The binder covers a surface of β-strands and loops on a bacterial DUF2147 domain-containing protein, where a largely hydrophobic loop lies beside strands bearing tyrosines and charged side chains. The binder is a 71-residue helical miniprotein that initially meets this surface with its third and fourth helices. Every structure and every statement about binding here comes from computational prediction, not from measurement.

Target sequence: MKFKIALLTIFLTMTVGLNTSFAQQNLVEGFWLTQNERSVIETFKCDEGLCGKIHWIIDGGMTSDSENPDINLKNRPLCNLGILWGFSQNPSNPNVWEGGKIYKADDGDTYSATLSVKDANTLFVRGYVGLPIFGKSQTWTRVSPANYPSCGI

Starting binder sequence: SDAVELFATLDIEELVKELKERGYLDGYDVDDEEDEDFRNLVASLRAFKKYYRKTKDRKALRSFLKLQLPR

Folding the sequences together gives this model.
């Protein structure tokens, strides 16, 4: 006989390895010094898509969520507070993350947001009310966490 | 707040003048005509006036002004 060609099983394993092992877009992840240089935000993948939290706060900076309109939240620490959530990567432009929210601790409000990776070290952050034209943008700069120790330690 | 009532009652040219005089624009370089942030502020104020004229959504106006103005 020849031959049975016992090659039938090869077929099955190839389709599994194909799909999801790529870290397609991780430039949006990292540690970002805000435009005013008063904090560093860590961005990371999460169940909601992309999330971000306060990693470092300048000495003498704000440490409690005191501007929050909910009196039950005013005393919570800003350190490690989640301030970015709900972003989805644009399938036609992988450098753009949209549909998310940003919490601005200095005014206690949550805004709609878009994140755009401008280059390897530059994150363009736009907050807005309703439509994107009703917004304001900042440029955040990638930094090393070795130079900005976590406020939670 | 002051900025909400100023926005609701003044045209854009008078609004910018009053915001400047009251210190709301202290975070902007209003003397540099090429300053992109100030030009974008004025453009946003103008566009939001059109939106507000239709919607009268004061909650959105308050959030918009908090986002744009440092005070």
């Amino acid at each position: 006989m020849k031959f049975k060609i016992a090659l039938l099983t090869i077929f099955l394993t190839m389709t599994v390895g194909l799909n999801t092992s790529f870290a397609q877009q991780n430039l949006v992840e990292g540690f970002w010094l805000t435009q005013n240089e008063r904090s560093v935000i860590e961005t990371f993948k999460c169940d909601e898509g992309l999330c971000g939290k306060i990693h470092w706060i300048i000495d003498g900076g704000m440490t409690s969520d005191s501007e929050n309109p909910d009196i039950n939240l005013k005393n919570r620490p800003l350190c490690n507070l989640g301030i970015l959530w709900g972003f989805s990567q644009n399938p036609s432009n992988p450098n753009v993350w949209e549909g998310g929210k940003i919490y601005k601790a200095d005014d206690g409000d949550t805004y709609s947001a878009t994140l755009s990776v401008k280059d390897a070290n530059t994150l363009f952050v736009r907050g807005y009310v309703g439509l994107p034209i009703f917004g304001k943008s900042q440029t955040w700069t990638r930094v090393s966490p070795a130079n900005y120790p976590s406020c939670g330690i | 707040s002051d900025a909400v009532e100023l926005f609701a009652t003044l045209d854009i040219e008078e609004l910018v003048k009053e915001l400047k005089e009251r210190g709301y624009l202290d975070g902007y370089d209003v003397d540099d005509e090429e300053d992109e942030d100030f030009r974008n502020l004025v453009a946003s104020l103008r566009a939001f006036k059109k939106y507000y004229r239709k919607t009268k959504d004061r909650k959105a106006l308050r959030s918009f002004l908090k986002l744009q103005l440092p005070r």

Mutations are always in the binder. Each design is made from, and compared with, the parent sequence, meaning the best design up to that point.

The first design carries F48H, in helix 3, where the phenylalanine packs against target Phe134. Predicted affinity decreases sharply. His48 still touches Phe134, but its ring is smaller and more polar, and probably makes a poorer partner for this hydrophobic side chain.

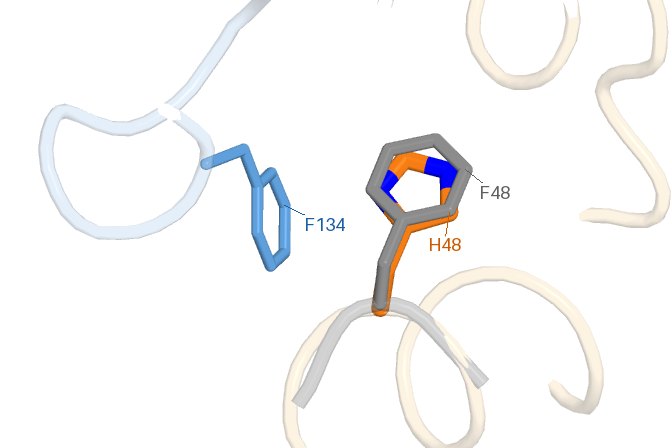
Close-up of F48H beside target Phe134, with the old side chain in gray, the new one in orange and target residues in blue. These views use one predicted model apiece and draw its polar contacts as dashes; the text counts only contacts that most of the models share.

L67V changes a helix 4 leucine that lies against target Tyr111, Tyr128, Gly135 and Lys136. This design is predicted to bind much worse. It has no reliably modelled position on the target, so its contacts cannot be described. Valine may be too short to fill the leucine's site, and its β-branching is less suited to a helix.

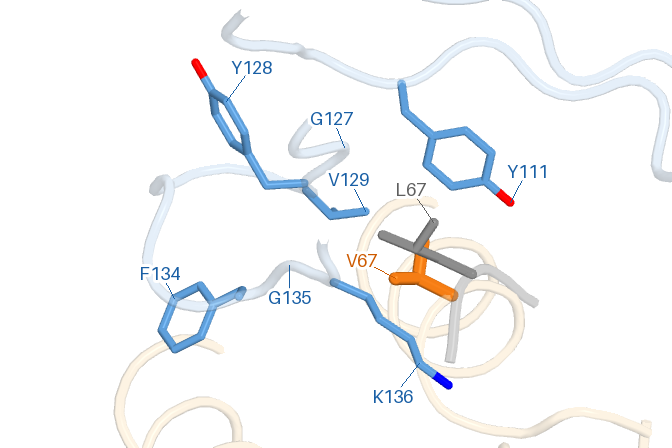
L67V with target residues including Tyr111, Tyr128, Gly135 and Lys136.

A47M enlarges a helix 3 alanine in contact with target Ile133 and Phe134. The mutation is predicted to be tolerated, with no clear gain, and is not kept. Met47 touches Ile133 but not Phe134, so the added bulk seems to shift the packing without improving it.

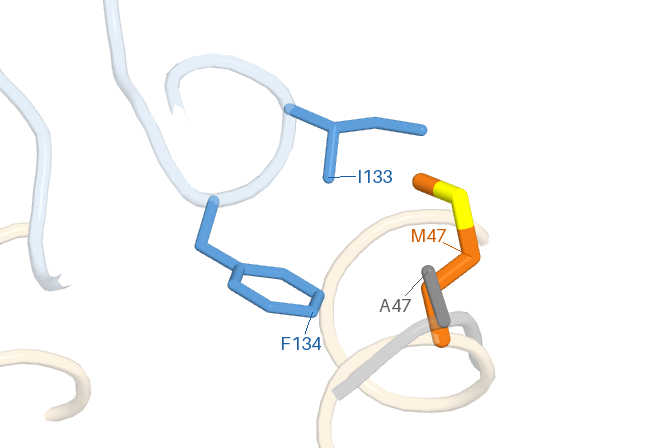
A47M next to target Ile133 and Phe134.

In helix 4, S63K replaces a serine whose backbone forms a hydrogen bond with target Tyr111. Predicted affinity increases, and this design becomes the parent sequence. Lys63 retains that bond, packs against Asp109, Tyr111 and Val129, and adds a hydrogen bond to the backbone of Thr110. Lysine probably suits the site because its hydrocarbon stem can cover nonpolar surface while its amino group reaches a polar partner.

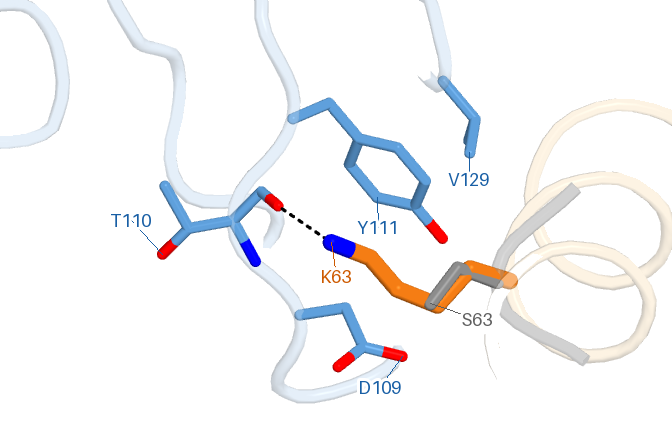
S63K with target Asp109, Thr110, Tyr111 and Val129.

S44Q lengthens a helix 3 residue that is hydrogen-bonded to the backbone of target Ile133. The change is predicted to be advantageous and joins S63K in the parent sequence. Gln44 bonds to the backbones of both Ile133 and Gly135 and rests against Phe134 between them. Its longer reach, and an amide able to both donate and accept hydrogen bonds, are the likely reasons. Elsewhere, binder Tyr51 gains contact with target Leu131 and binder Arg62 forms a salt bridge with Asp109, while binder Ala47 and Lys63 lose their packing with Ile133 and Asp109, respectively.

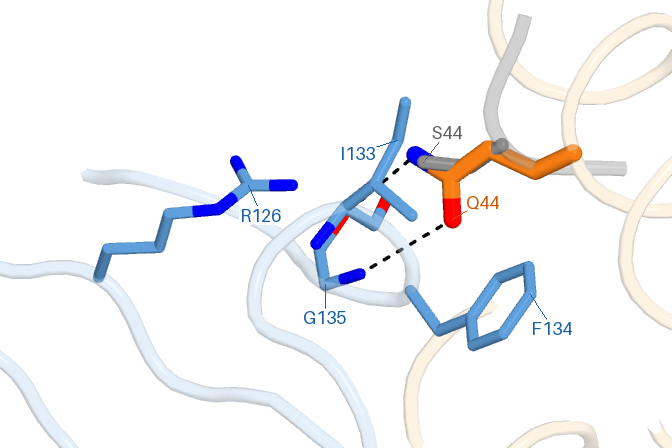
S44Q with target Arg126, Ile133, Phe134 and Gly135.

G27E/Q68M alters a loop glycine with no stable target contact and a helix 4 glutamine that bonds to the backbone of target Gly135. The design is predicted to bind better, and both mutations enter the parent sequence. Glu27 forms a salt bridge with target Lys136, while Met68 trades the hydrogen bond for packing against Gly135 and Lys136. The pair plausibly complements both the charged tip and the nonpolar stem of that lysine, although their separate contributions are unknown.

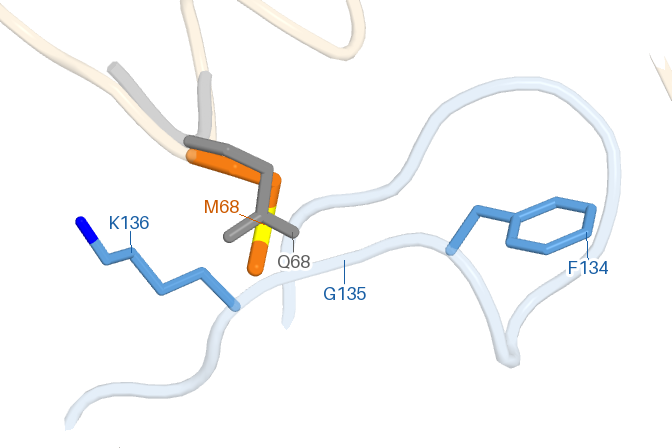
Q68M beside target Phe134, Gly135 and Lys136.

L67R puts a positive charge in place of the leucine that contacts target Tyr111, Tyr128, Gly135 and Lys136. The prediction is a large decrease in affinity. Arg67 still packs against Tyr111 and Lys136 and bonds to the Lys136 backbone, but it gives up Tyr128 and Gly135 and comes close to the like charge of target Lys104. Taken with the valine result, this suggests that the site needs both the reach and the nonpolar character of leucine.

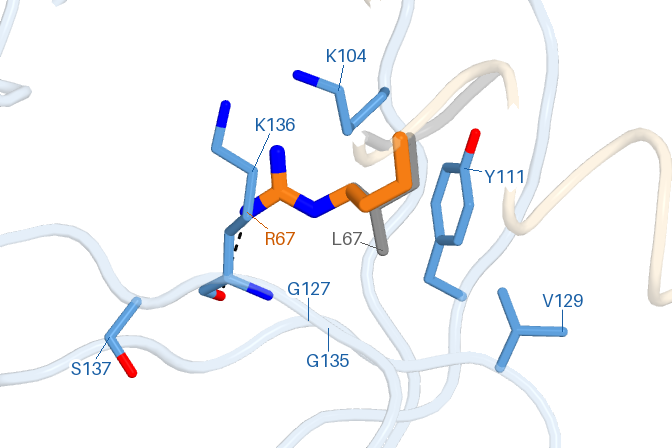
L67R among target residues including Lys104, Tyr111, Gly135 and Lys136.

K63L/F64R changes neighbors in helix 4. The lysine bonds to the backbone of target Thr110 and lies on Tyr111 and Val129, and the phenylalanine packs against Val129 and Phe134. Together the mutations are predicted to be severely damaging. No dependable binding arrangement emerges for this design. Leucine cannot make the lysine's side-chain hydrogen bond and arginine brings a charge to a hydrophobic site, so either or both could be responsible.

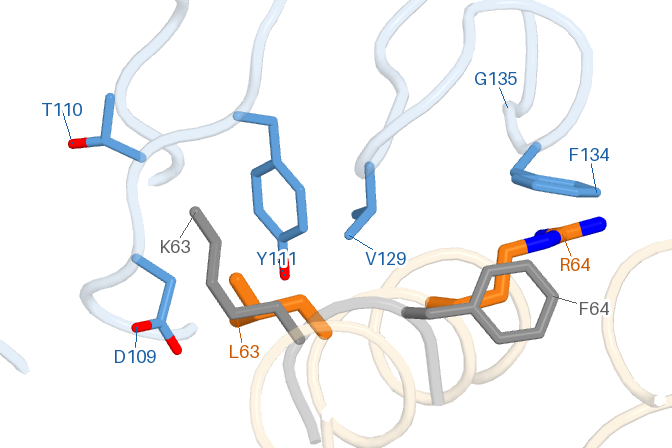
K63L/F64R with target residues including Thr110, Tyr111, Val129 and Phe134.

L10N/R71Q replaces two loop residues, neither of which makes sustained contact with the target. Predicted affinity is essentially unchanged, and the parent sequence stays as it is. Asn10 and Gln71 also remain clear of the target, which probably explains why losing a hydrophobic side chain and a charge matters so little.

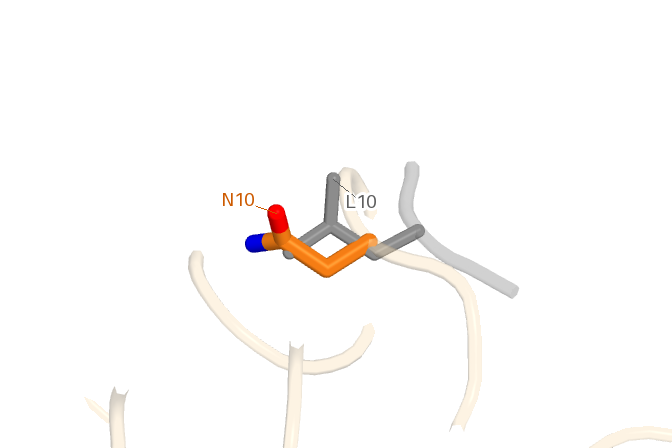
L10N, with no target residue near enough to be drawn.

K56G removes the side chain of a loop lysine that has no regular partner on the target. The design is predicted to bind about as well as the parent sequence and is set aside. Gly56 likewise stays out of the interface, and the loop appears to accommodate the extra flexibility.

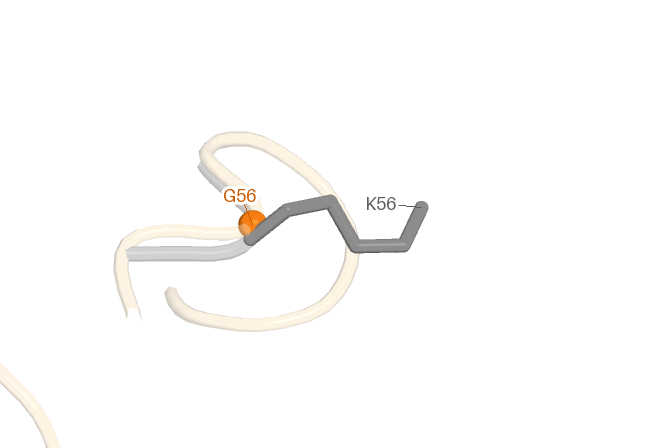
K56G, with no target residue close enough to show.

T9Q/A60L combines a mutation in helix 1, where the threonine lies outside the interface, with one in helix 4, where the alanine only grazes target Val129. The pair is predicted to be tolerated without benefit and is not carried forward. Gln9 makes no lasting contact, whereas Leu60 packs against Val129 and Gly130, and the backbone of binder Leu67 gains a hydrogen bond to target Lys136. The contacts do not explain why these additions bring no gain.

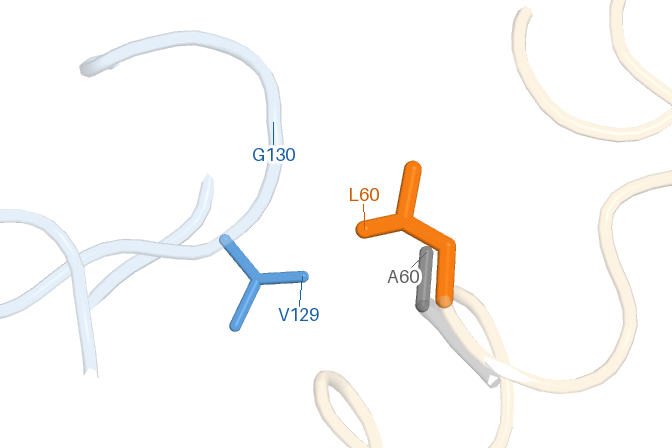
A60L against target Val129 and Gly130.

The next design carries T9Q alone, replacing the same noncontacting threonine. Predicted affinity holds level, and the parent sequence is retained. Gln9 again finds no partner on the target. This suggests that A60L is also close to neutral, since there is no sign of a cost from T9Q masking a benefit.

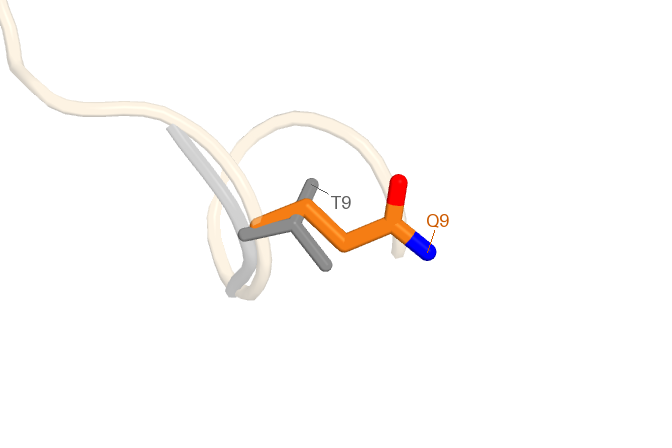
T9Q, with no target residue within drawing range.

Q44Y substitutes an aromatic ring for the glutamine that bonds to the backbones of target Ile133 and Gly135 and touches Phe134. Predicted affinity decreases greatly. Tyr44 packs against Ile133 only, and the hydrogen bonds are gone. Serine and glutamine both bond to the target backbone from this position, and the bulky, rigid tyrosine probably cannot place its hydroxyl to do the same.

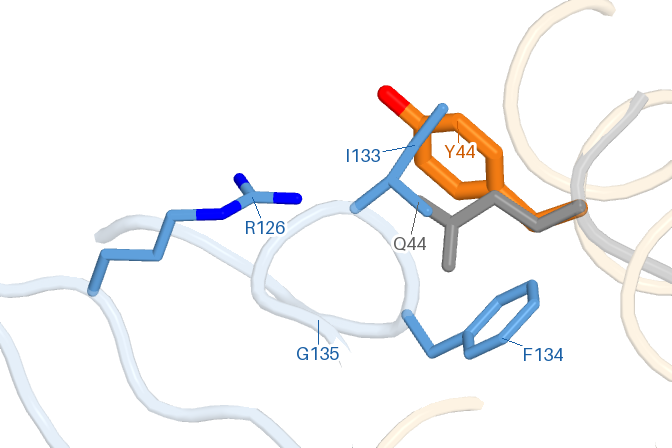
Q44Y with target Arg126, Ile133, Phe134 and Gly135.

F64N exchanges the phenylalanine lying against target Val129 and Phe134 for a small polar residue. The resulting design is predicted to bind far worse. Asn64 touches Val129 but no longer Phe134, and binder Gln44 loses its hydrogen bond to the Ile133 backbone. The large nonpolar ring thus seems to cover the hydrophobic loop and also to help keep it seated against helix 3.

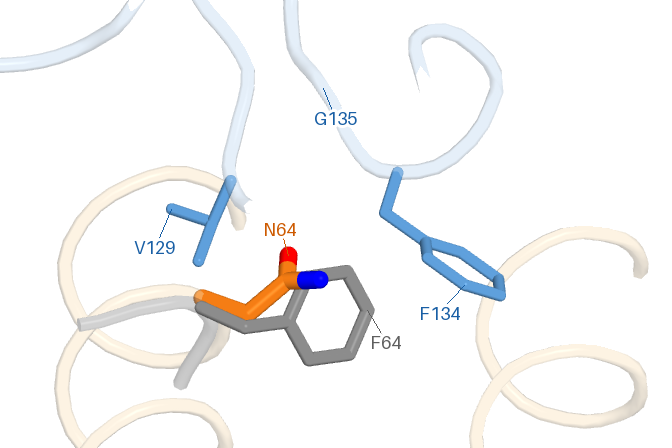
F64N near target Val129, Phe134 and Gly135.

R62Y replaces the helix 4 arginine that forms a salt bridge with target Asp109. The mutation is predicted to be neutral and is not adopted. Tyr62 has no persistent target contact, while binder Leu67 gains packing with target Lys104. The salt bridge appears dispensable, perhaps because binder Lys66 also pairs with Asp109.

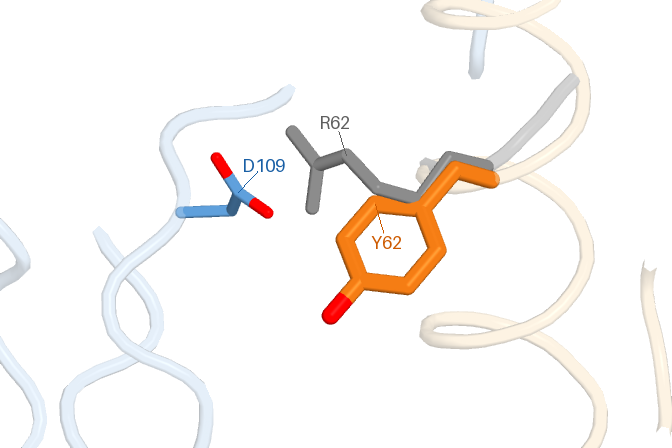
R62Y and target Asp109.

F48I places an aliphatic side chain where the phenylalanine meets target Phe134. It is predicted to be highly damaging. Ile48 keeps contact with Phe134, but binder Gln44 no longer packs against that ring, and the salt bridge between binder Glu27 and target Lys136 is lost. Since histidine also fares poorly, neither a ring nor hydrophobicity alone seems sufficient, and the position probably needs the size and flat nonpolar face of phenylalanine.

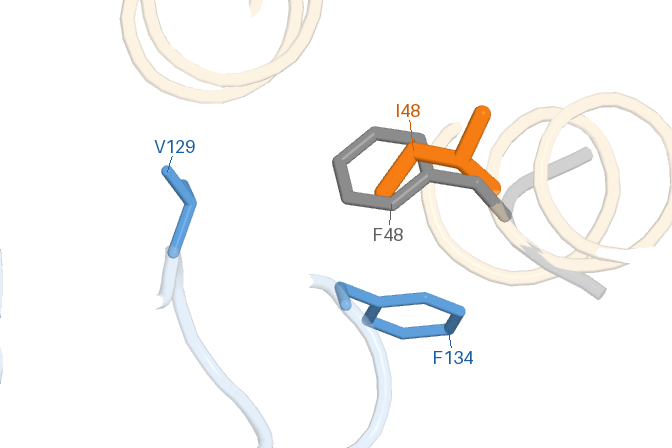
F48I with target Val129 and Phe134.

F64L/M68A shrinks two helix 4 residues, the phenylalanine on target Val129 and Phe134 and the methionine on Gly135 and Lys136. A steep decrease in predicted affinity follows. Leu64 retains Phe134 but not Val129, and Ala68 only brushes Lys136. Binder Leu67 picks up target Gly127, but binder Gln44 loses its bond to Ile133 and binder Tyr51 its contact with Leu131. Reduced packing is the likely cause, though it cannot be assigned to either mutation alone.

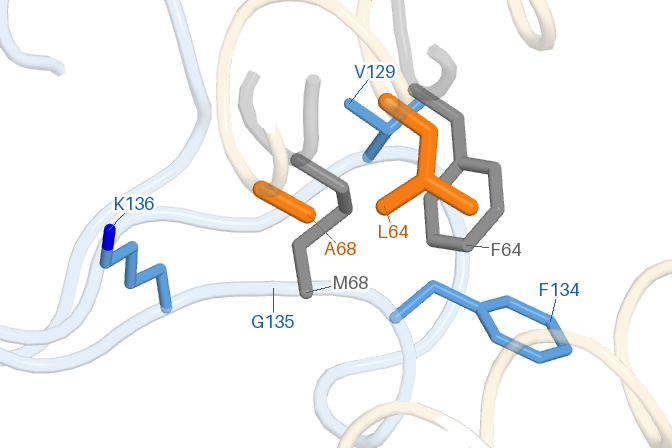
F64L/M68A with target Val129, Phe134, Gly135 and Lys136.

K66S/P70Y changes a helix 4 lysine and a loop proline. The lysine packs against target Asp107, bonds to its backbone and forms a salt bridge with Asp109, while the proline makes only marginal contact with Lys136. Predicted affinity stays about the same, and the parent sequence stands. Ser66 forms a hydrogen bond with Asp107, and Tyr70 packs against target Asp106. Either these contacts offset the lost salt bridge, or that bridge contributes little while binder Arg62 is available to Asp109.

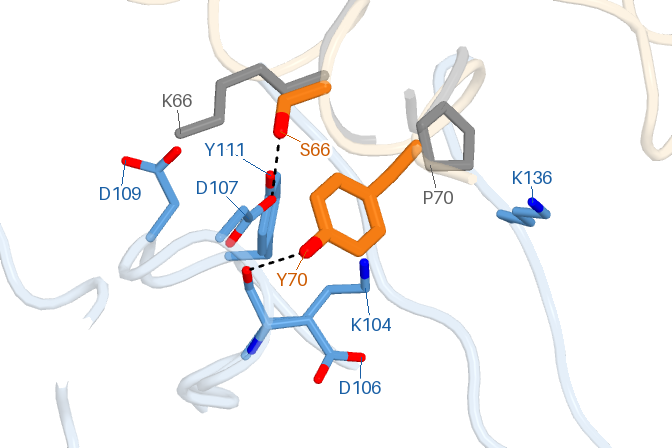
K66S/P70Y with target residues including Asp106, Asp107, Asp109 and Lys136.

The best design overall is G27E/S44Q/S63K/Q68M. It is predicted to bind far better than the starting sequence, and its interface is modelled with confidence.

Final binder sequence: SDAVELFATLDIEELVKELKERGYLDEYDVDDEEDEDFRNLVAQLRAFKKYYRKTKDRKALRKFLKLMLPR

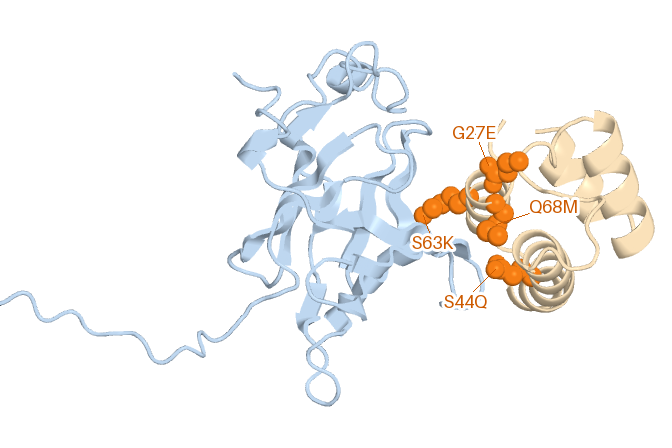
The whole final complex, with the target in pale blue, the binder in pale orange and the side chains that differ from the start as orange spheres.

The predictions favor a binder that surrounds target Phe134 and the neighboring Val129 and Leu131 with large nonpolar side chains. Phenylalanine is preferred at binder positions 48 and 64, with Ala47 and Tyr51 completing the packing. Position 67 calls for leucine, fitted against target Tyr111, Tyr128, Gly135 and Lys136. Beside this core, the favored residues are long and flexible, with polar tips that reach the target backbone: glutamine at 44 for Ile133 and Gly135, and lysine at 63 for Thr110. Glutamate at 27 and methionine at 68 are favored as a pair around target Lys136.

The predictions argue against smaller or polar residues at binder positions 48 and 64, valine at 67, a positive charge there near target Lys104, and a bulky aromatic residue at 44. They leave more freedom at the acidic edge of the site, where either of the binder's salt bridges to target Asp109 can be given up in a design that keeps the other. Extra hydrophobic bulk at 47 or 60 and the mutations tried at the noncontacting positions 9, 10, 56 and 71 bring no clear change in predicted affinity.